# Reading side-chain swaps in a minibinder for a bacterial rhodanese domain

The target is a bacterial rhodanese domain-containing protein.

Target sequence: MQSVSRNQTRQMMDEKNDLVVIEALSEESFNDFHLPNAVNVPLNDDFAEEIQQTIPDKETPVLVYCMDAECHASEKAGQKMEELGYANVFDYEAGKMDWKEAGLPISS

Starting binder: DLLLKIFEEILDEKGVPEENKKIILDIGKKVKDKPPDKRYKFIEKEYKKYGGSKKEHVNFFMVNYNQALNRKKNLERKAAQQ

A model of the two together, with the target as the first chain:
């Protein structure tokens, strides 16, 4: 699993055809705001089942993020995805607060 | 429509059953004219017409639709550079 910066995240979102962006937080947090085109798969007991139904192809490049640098949900989600056989997992550790504070576009 | 053509190609690559593909493409035709910030809610509403929406169905739709958008954007970018 590879950690990525805000700028690397922007480049991946702009350049990778098949990139999937996953927010690993609650539905409430996702509905408040999220990165553009992100899909919500909360890190709970159903995560492994939901992520595999959401992304059946294990070769798909996946970027996972959560709230901020002190939130470890995206790291844990990424580790679970690697255990499930996902080959291309990226962790945006600085999270959506870093994205928002940088003035980048958000969705809700 | 290039977007819908790419979308169908992705669904075929993923092995989506024909009945499910028809539903997904029908929704895709309707959603392509929606602003990005309104797509998720619209797709949820459309899935309810087919017996209710599960989050996983909406998530699967969004993943494949976003991939189709990215492929179309990148094809157009490459064409503009030639």
């Amino acid at each position: 699993m590879q950690s990525v910066s805000r700028n690397q995240t922007r480049q991946m979102m702009d350049e990778k055809n098949d990139l999937v962006v996953i927010e690993a937080l609650s539905e409430e947090s996702f509905n408040d705001f999220h990165l553009p085109n992100a899909v919500n798969v909360p890190l709970n007991d159903d995560f492994a089942e939901e992520i595999q139904q959401t992304i059946p192809d294990k070769e798909t490049p996946v970027l996972v993020y959560c709230m901020d640098a002190e939130c470890h949900a995206s790291e844990k989600a990424g580790q679970k995805m690697e255990e499930l056989g996902y080959a291309n997992v990226f962790d945006y550790e600085a999270g959506k607060m870093d994205w928002k504070e940088a003035g980048l576009p958000i969705s809700s | 429509d290039l977007l819908l053509k790419i979308f169908e190609e992705i669904l075929d690559e993923k092995g989506v059953p024909e009945e499910n593909k028809k539903i997904i493409l029908d929704i895709g035709k309707k959603v392509k004219d929606k602003p990005p910030d309104k797509r998720y809610k619209f797709i949820e509403k459309e899935y309810k017409k087919y017996g209710g929406s599960k989050k996983e169905h909406v998530n699967f739709f969004m993943v494949n639709y976003n991939q189709a958008l990215n492929r179309k954007k990148n094809l157009e970018r490459k064409a503009a550079q030639q």

All structures and outcomes here are computed predictions about the interface, and none is measured.

## Candidate 1

The starting binder is the first template, the design to beat. In its fourth helix, Val63 rests against target Val20 and Arg71 grazes target Asn17. What does p.Val63Leu + p.Arg71Lys do?

The candidate scores far below the template, and no reliable binding pose emerges. Both swaps look conservative, but leucine may be too long for valine's spot, and lysine offers fewer hydrogen-bond donors than arginine. Either could be responsible.

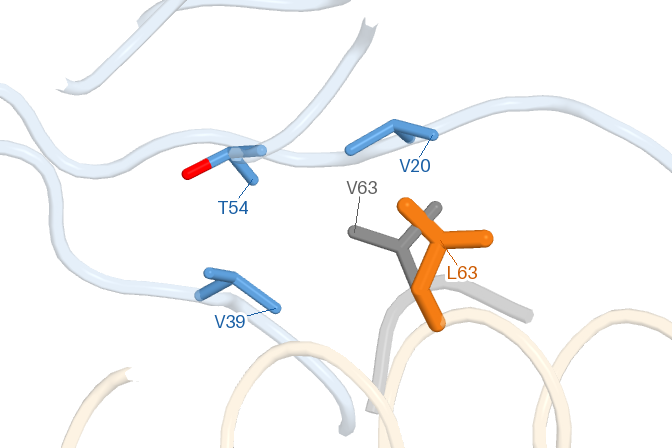
The p.Val63Leu swap near target Val20, Val39 and Thr54, with the old side chain gray, the new one orange and target residues blue. Throughout, dashed lines are the polar contacts of just the one model drawn; the text counts only contacts that most of the models share.

## Candidate 2

Binder Asn59 lies against target Val39 and Thr54 and hydrogen-bonds to Glu50 and the Asn40 backbone. Binder Asn74 hydrogen-bonds to target Asn17. How does p.Asn59Asp + p.Asn74Leu fare?

It underperforms in silico, with its placement uncertain. Neither new side chain can donate a hydrogen bond as asparagine does, which may matter, but their effects cannot be separated.

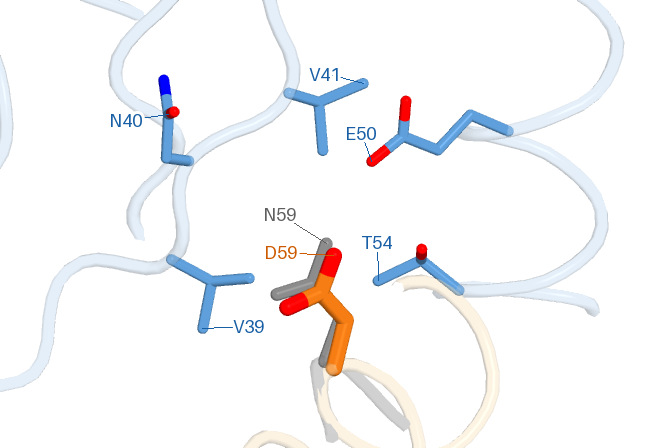
The p.Asn59Asp swap near target Val39, Asn40, Glu50 and Thr54.

## Candidate 3

Binder Lys55, in the fourth helix, touches and hydrogen-bonds to target Asn40. What follows from p.Lys55Gln?

The candidate is predicted to bind more weakly. With no dependable pose, the contacts cannot explain why, though lysine's reach or charge may help hold the starting arrangement.

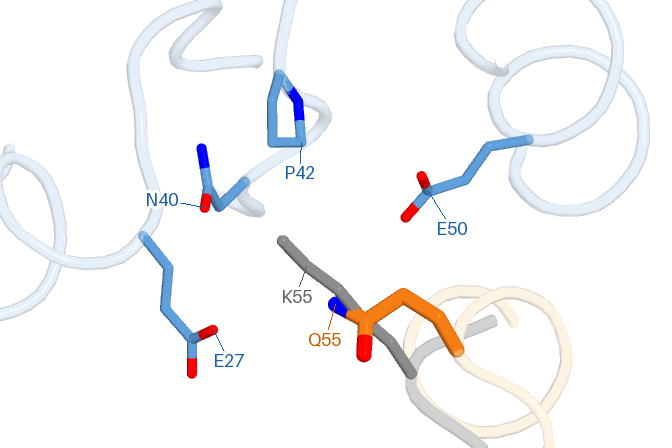
The p.Lys55Gln swap near target Glu27, Asn40, Pro42 and Glu50.

## Candidate 4

Farther along that helix, binder Lys73 and Arg77 each brush target Asp14. What is the effect of p.Lys73Arg + p.Arg77Leu?

The result is about level with the template, which stays. Arg73 hydrogen-bonds to target Asn17 and the Asp14 backbone, while Leu77 makes no lasting contact. A gain at one position may offset a loss at the other.

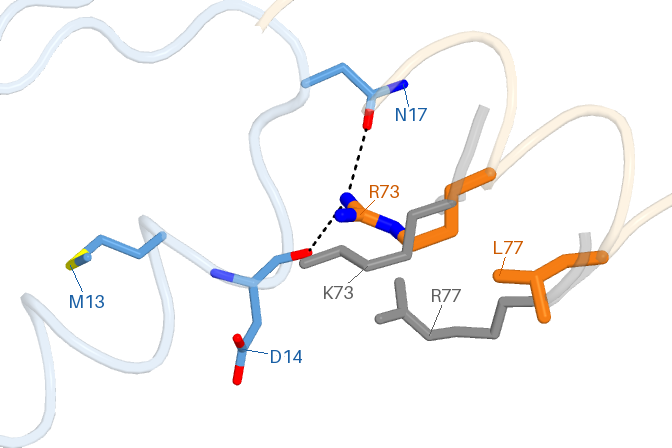
The p.Lys73Arg + p.Arg77Leu swaps near target Met13, Asp14 and Asn17.

## Candidate 5

Binder Glu56 leans on target Gln53, and binder Asn74 bonds to target Asn17. How does p.Glu56Lys + p.Asn74Arg compare?

This pair is expected to reduce affinity, and the model cannot place the binder with confidence. Both target sites have acidic neighbors, so adding long, positive side chains is apparently not enough.

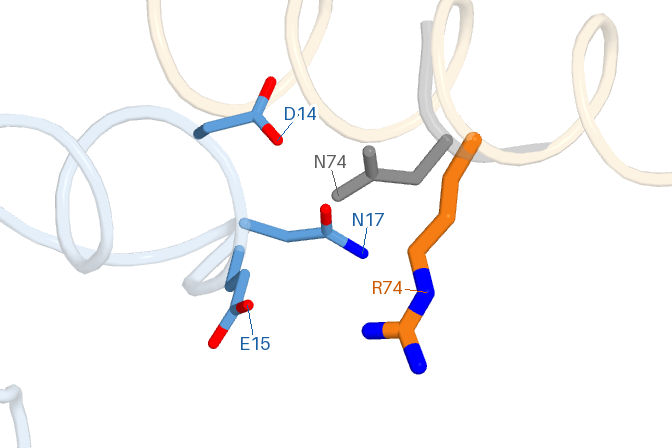
The p.Asn74Arg swap near target Asp14, Glu15 and Asn17.

## Candidate 6

Binder Lys55 bonds to target Asn40, while binder Gln67 touches target Asp18 and hydrogen-bonds to its backbone. What comes of p.Lys55Phe + p.Gln67Asn?

The computed outcome is essentially unchanged, and the template stands. Phe55 has no steady partner, and the shorter Asn67 touches Asp18 without the bond. The pose shifts: binder Glu56 leaves target Gln53, and binder His57 hydrogen-bonds to target Glu50 and Gln53, perhaps making up for the losses.

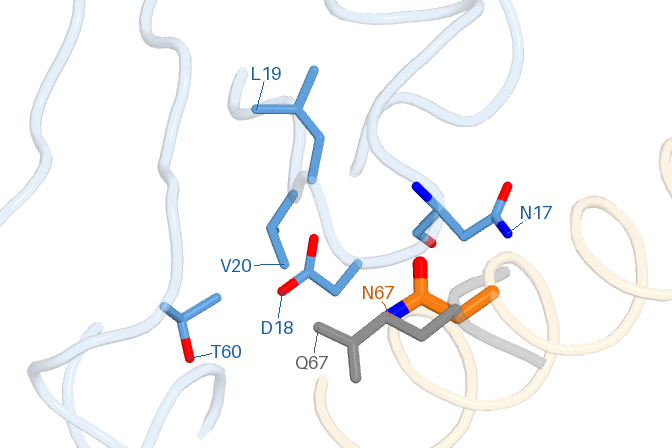
The p.Gln67Asn swap near target Asn17, Asp18, Leu19 and Val20.

## Candidate 7

Binder Gln67 still touches target Asp18 and bonds to its backbone. What happens with p.Gln67Ile alone?

It outperforms the template in silico and replaces it. Ile67 keeps the Asp18 contact without the hydrogen bond. Elsewhere, binder Lys14 gains a salt bridge to target Asp57, and binder Lys55 stops resting on target Asn40. A branched, nonpolar side chain near target Val20 may seat the helix better than a flexible amide does.

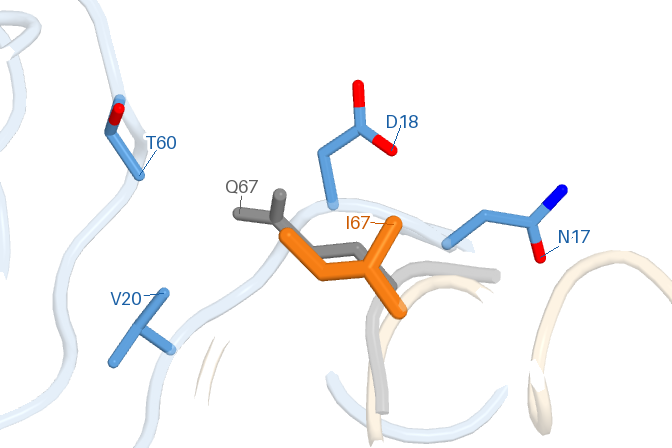
The p.Gln67Ile swap near target Asn17, Asp18, Val20 and Thr60.

## Candidate 8

Binder Asp37, in the third helix, has no regular contact with the target. What does p.Asp37Ser do?

The candidate scores below the template. Ser37 makes no regular contact either, so the interface offers no explanation. An effect on the binder's own helix is possible.

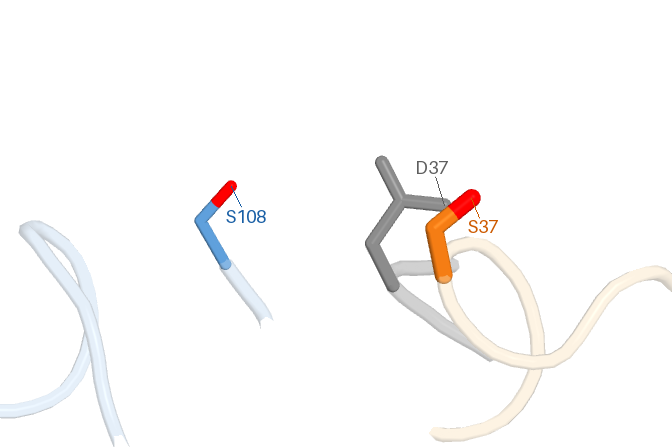
The p.Asp37Ser swap near target Ser108.

## Candidate 9

Binder Asn59 sits against target Val39 and Thr54 and bonds to the Asn40 backbone, while binder Asn74 bonds to target Asn17. How does p.Asn59Trp + p.Asn74Ser fare?

The pair is computed to be strongly unfavorable and yields no trustworthy pose. Tryptophan may be too bulky for the space between Val39 and Thr54, although the serine could contribute too.

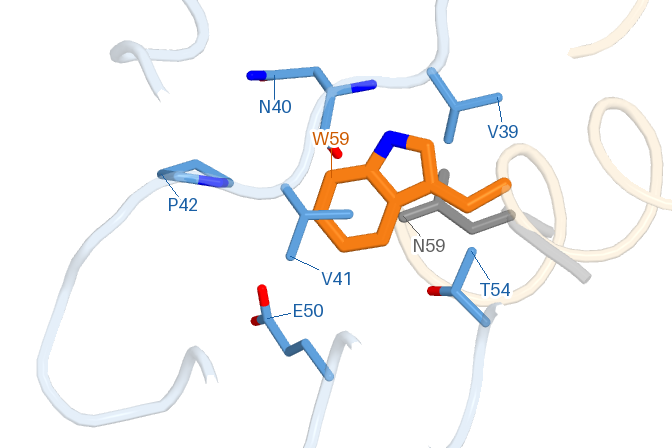
The p.Asn59Trp swap near target Val39, Asn40, Glu50 and Thr54.

## Candidate 10

In the binder's fourth helix, Asn66 touches target Asn37 and hydrogen-bonds to its backbone, and Asn74 bonds to target Asn17. What results from p.Asn66Lys + p.Asn74Gln?

Weaker binding is predicted. The binder docks differently, with Lys66 against target Val39 and salt-bridged to Glu50, and Gln74 bonded to target His34. These contacts seem a poor trade for the asparagine anchors that may fix the helix's position.

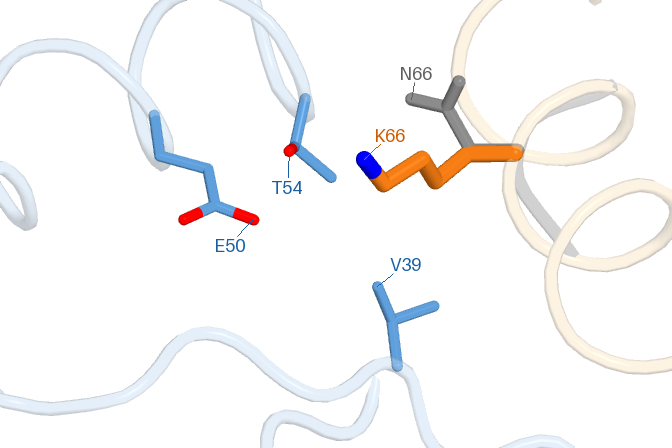
The p.Asn66Lys swap near target Val39, Glu50 and Thr54, with the old binder laid onto the new pose.

## Candidate 11

In the current template, binder Lys55 forms a salt bridge with target Glu50, and binder Asn74 bonds to target Asn17. What does p.Lys55Leu + p.Asn74Gln do?

It underperforms badly in silico, leaving the pose unresolved. Leucine cannot form the salt bridge, and glutamine's extra length may misplace its amide, but neither swap is tested alone.

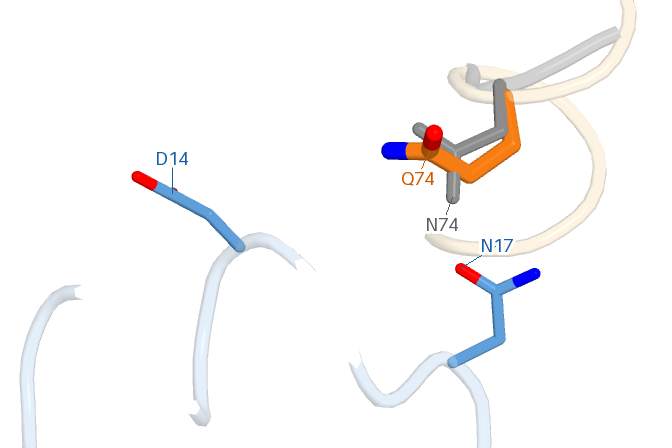
The p.Asn74Gln swap near target Asp14 and Asn17, with the variant laid onto the earlier design's pose.

## Candidate 12

Neither Pro36, in the binder's third helix, nor Lys73, in its fourth, holds a steady contact with the target. How does p.Pro36Glu + p.Lys73Arg compare?

This candidate is predicted to bind more tightly and becomes the template. Binder Glu36 lies against target Pro36 and Asn37, hydrogen-bonding to the Asn37 backbone and to Ser107. Arg73 bonds to the backbone of target Met13 and Asp14, where a helix ends and exposed carbonyls suit arginine's donors. Both swaps plausibly help by putting idle positions to work.

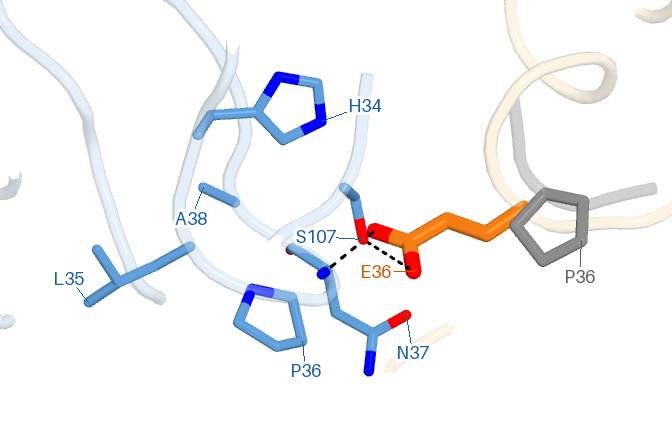
The p.Pro36Glu swap near target His34, Pro36, Asn37 and Ser107.

## Candidate 13

Binder Asn70 and Asn74 both touch target Asn17, hydrogen-bonding to its backbone and side chain respectively. What follows from p.Asn70Asp + p.Asn74Phe?

The candidate scores about the same and is not kept. Asp70 only skims target Leu19, Phe74 rests on target Lys16, and binder Arg73 loses its bond to the target's Asp14 backbone. The ring's contact may compensate for the missing hydrogen bonds.

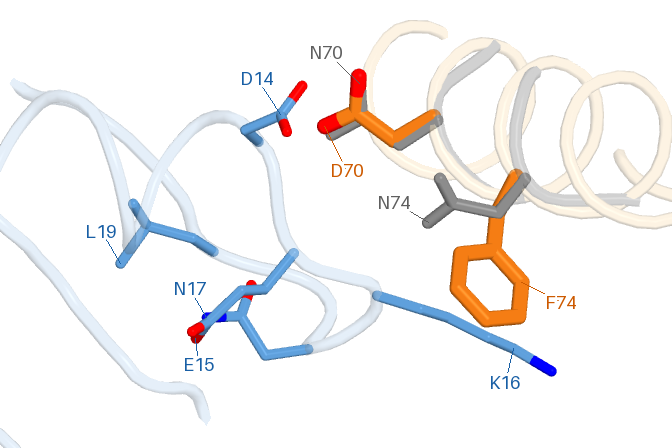
The p.Asn74Phe + p.Asn70Asp swaps near target Asp14, Lys16, Asn17 and Leu19.

## Candidate 14

In the binder's third helix, Glu36 bonds to target Ser107 and the Asn37 backbone, and Arg39 grazes target Asn37. What comes of p.Glu36Lys + p.Arg39Phe?

A large drop in affinity is expected. Lys36 only brushes Asn37, Phe39 finds no partner, and binder Lys14 loses its salt bridge to target Asp57. Lysine cannot accept hydrogen bonds as glutamate does, a likely cost, though Phe39 may share the blame.

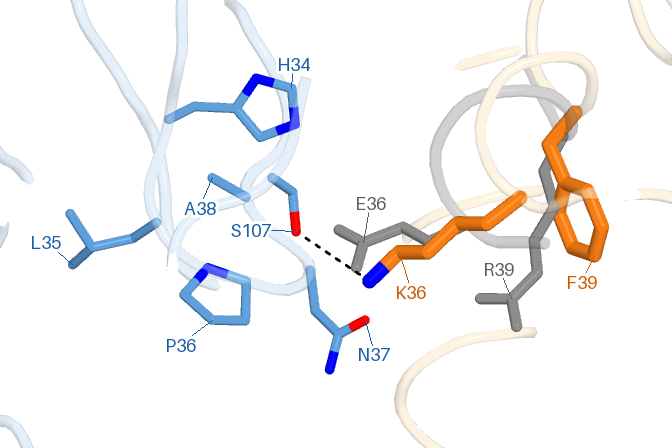
The p.Glu36Lys + p.Arg39Phe swaps near target His34, Pro36, Asn37 and Ser107.

## Candidate 15

Lys14, in the binder's first helix, pairs with target Asp57. Binder Glu56 touches target Glu50 and Gln53 and lies close to Glu49. What does p.Lys14Gln + p.Glu56Ser do?

The pair is expected to enhance affinity, making this the new template. Ser56 hydrogen-bonds to target Gln53, and binder Phe60 gains contact with target Thr54. Gln14 only grazes target Pro56 and Asp57, and binder Asn74 loses its bond to target Asn17. Relief of repulsion from Glu49 may outweigh those losses, though neither swap is isolated.

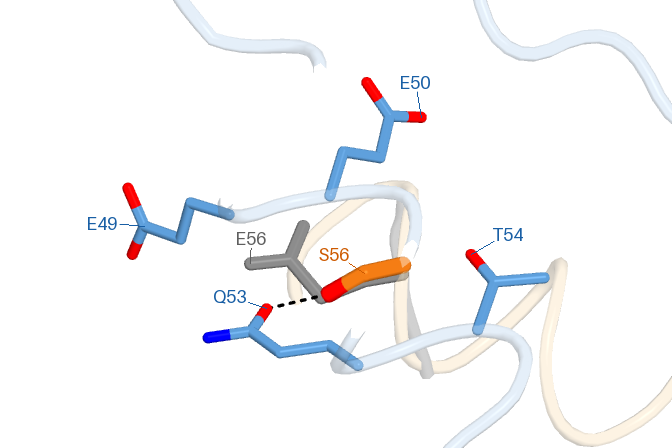
The p.Glu56Ser swap near target Glu49, Glu50, Gln53 and Thr54.

## Candidate 16

Binder Lys55 now lightly touches target Asn40, Pro42 and Glu50, while binder Asn66 bonds to the target's Asn37 backbone. How does p.Lys55Leu + p.Asn66Ser fare?

It scores well below the template. Leu55 rests on Glu50 and binder Asn74 regains its bond to target Asn17, but Ser66 hardly reaches Asn37. Serine is probably too short to anchor there, and leucine may be a poor neighbor for an acid.

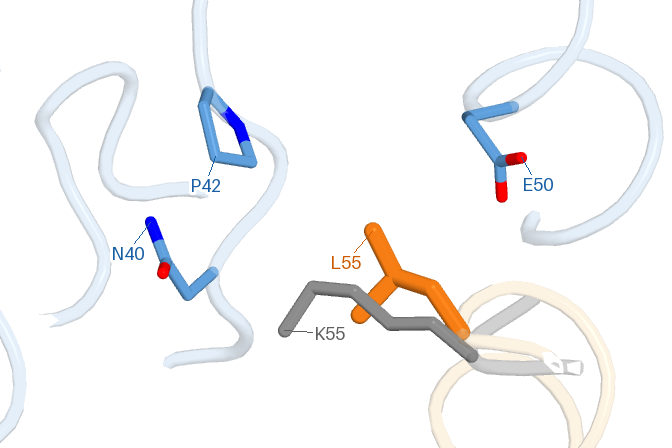
The p.Lys55Leu swap near target Asn40, Pro42 and Glu50.

## Candidate 17

Binder Glu36 bonds to target Ser107 and the Asn37 backbone, and binder Ser56 bonds to target Gln53. What results from p.Glu36Pro + p.Ser56Met?

The change is computed to be unfavorable. The restored proline has no stable contact, and Met56 spreads across target Glu49, Glu50 and Gln53 without a hydrogen bond. Nonpolar bulk on this polar patch apparently fails to repay the bonds lost at both positions.

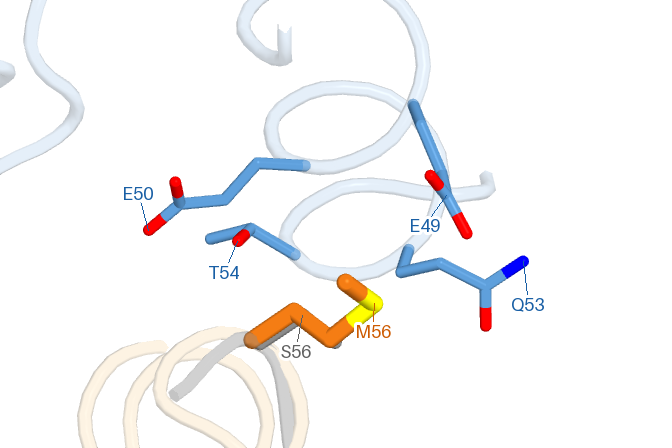
The p.Ser56Met swap near target Glu49, Glu50, Gln53 and Thr54.

## Candidate 18

Gly52, in a binder loop, has no steady target contact. Binder Asn59 touches target Val39 and Thr54 and bonds to the Asn40 backbone. How does p.Gly52Ile + p.Asn59Asp compare?

Predicted binding hardly changes, so the template stays. Ile52 finds no partner, and Asp59 keeps the Val39 and Thr54 contacts but loses the bond. Binder Lys55 takes over bonding to the Asn40 backbone, and binder Asn74 bonds to target Asn17. These gains may explain why aspartate is tolerated here, unlike in candidate 2.

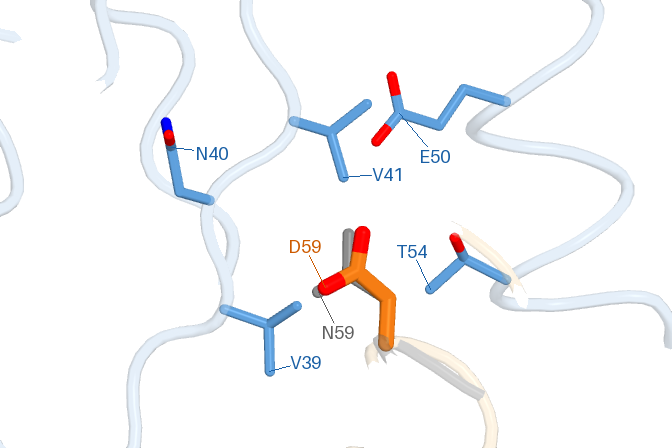
The p.Asn59Asp swap near target Val39, Asn40, Glu50 and Thr54.

## Candidate 19

Ser53, in the same binder loop, makes no lasting contact with the target. What does p.Ser53Thr do?

It ties with the template in silico and is not adopted. Thr53 also stays clear of the target, so its extra methyl group probably has little to act on.

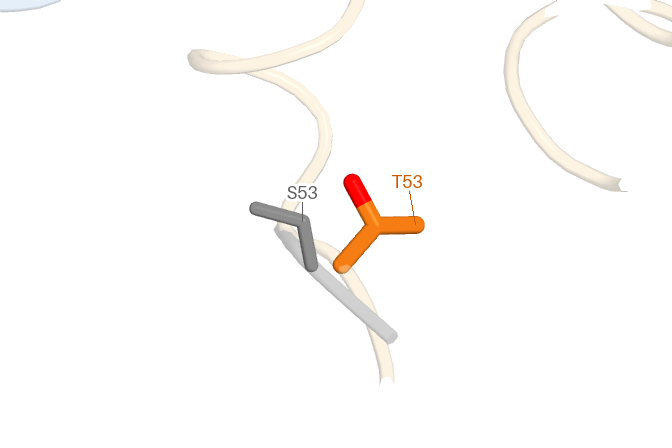
The p.Ser53Thr swap, with no target residue close enough to be drawn.

## The best design

Candidate 15 is the best overall, carrying p.Lys14Gln + p.Pro36Glu + p.Glu56Ser + p.Gln67Ile + p.Lys73Arg. It scores far above the starting binder, and its interface is predicted with confidence.

Final binder: DLLLKIFEEILDEQGVPEENKKIILDIGKKVKDKPEDKRYKFIEKEYKKYGGSKKSHVNFFMVNYNIALNRKRNLERKAAQQ

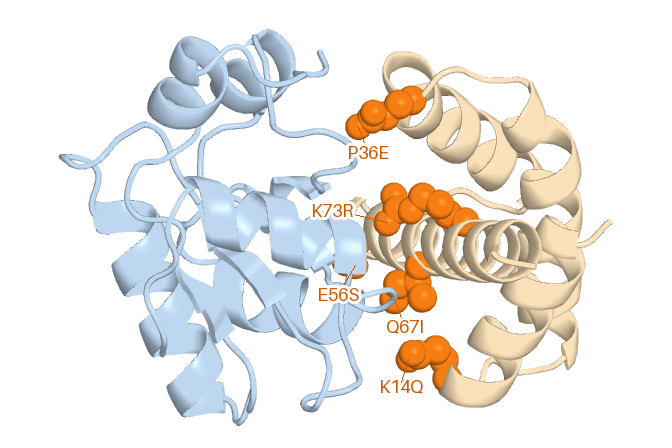
The whole final complex, with the target pale blue, the binder pale orange and side chains that differ from the start as orange spheres.

## What this target wants from a binder

The predictions favor a fourth helix with a nonpolar middle: binder Phe60 against target Thr54 and Pro56, Val63 against Val20 and Val39, and Ile67 against Asp18. Compact amides accompany them, with binder Asn59, Asn66 and Asn70 bonding to the backbone of target Asn40, Asn37 and Asn17 respectively. Aspartate at 59 or 70 is tolerated in some pairings but brings no gain.

At one end, the predictions favor small, neutral Ser56 beside target Gln53, with binder Lys54 pairing with target Glu49. At the other, arginines suit the target's acids and exposed backbone: binder Arg71 meets Asp18, Arg73 meets Met13, and Arg77 meets Asp14. On the third helix, a hydrogen-bond acceptor, binder Glu36, suits target Asn37 and Ser107.

The predictions argue against extra bulk at binder positions 59 and 63, lysine or proline at 36, long side chains at 56, and replacing Asn66, though that evidence comes from paired swaps. Tested alone, p.Lys55Gln and p.Asp37Ser are both computed to be unfavorable, and the latter shows that even a residue without steady target contacts can matter.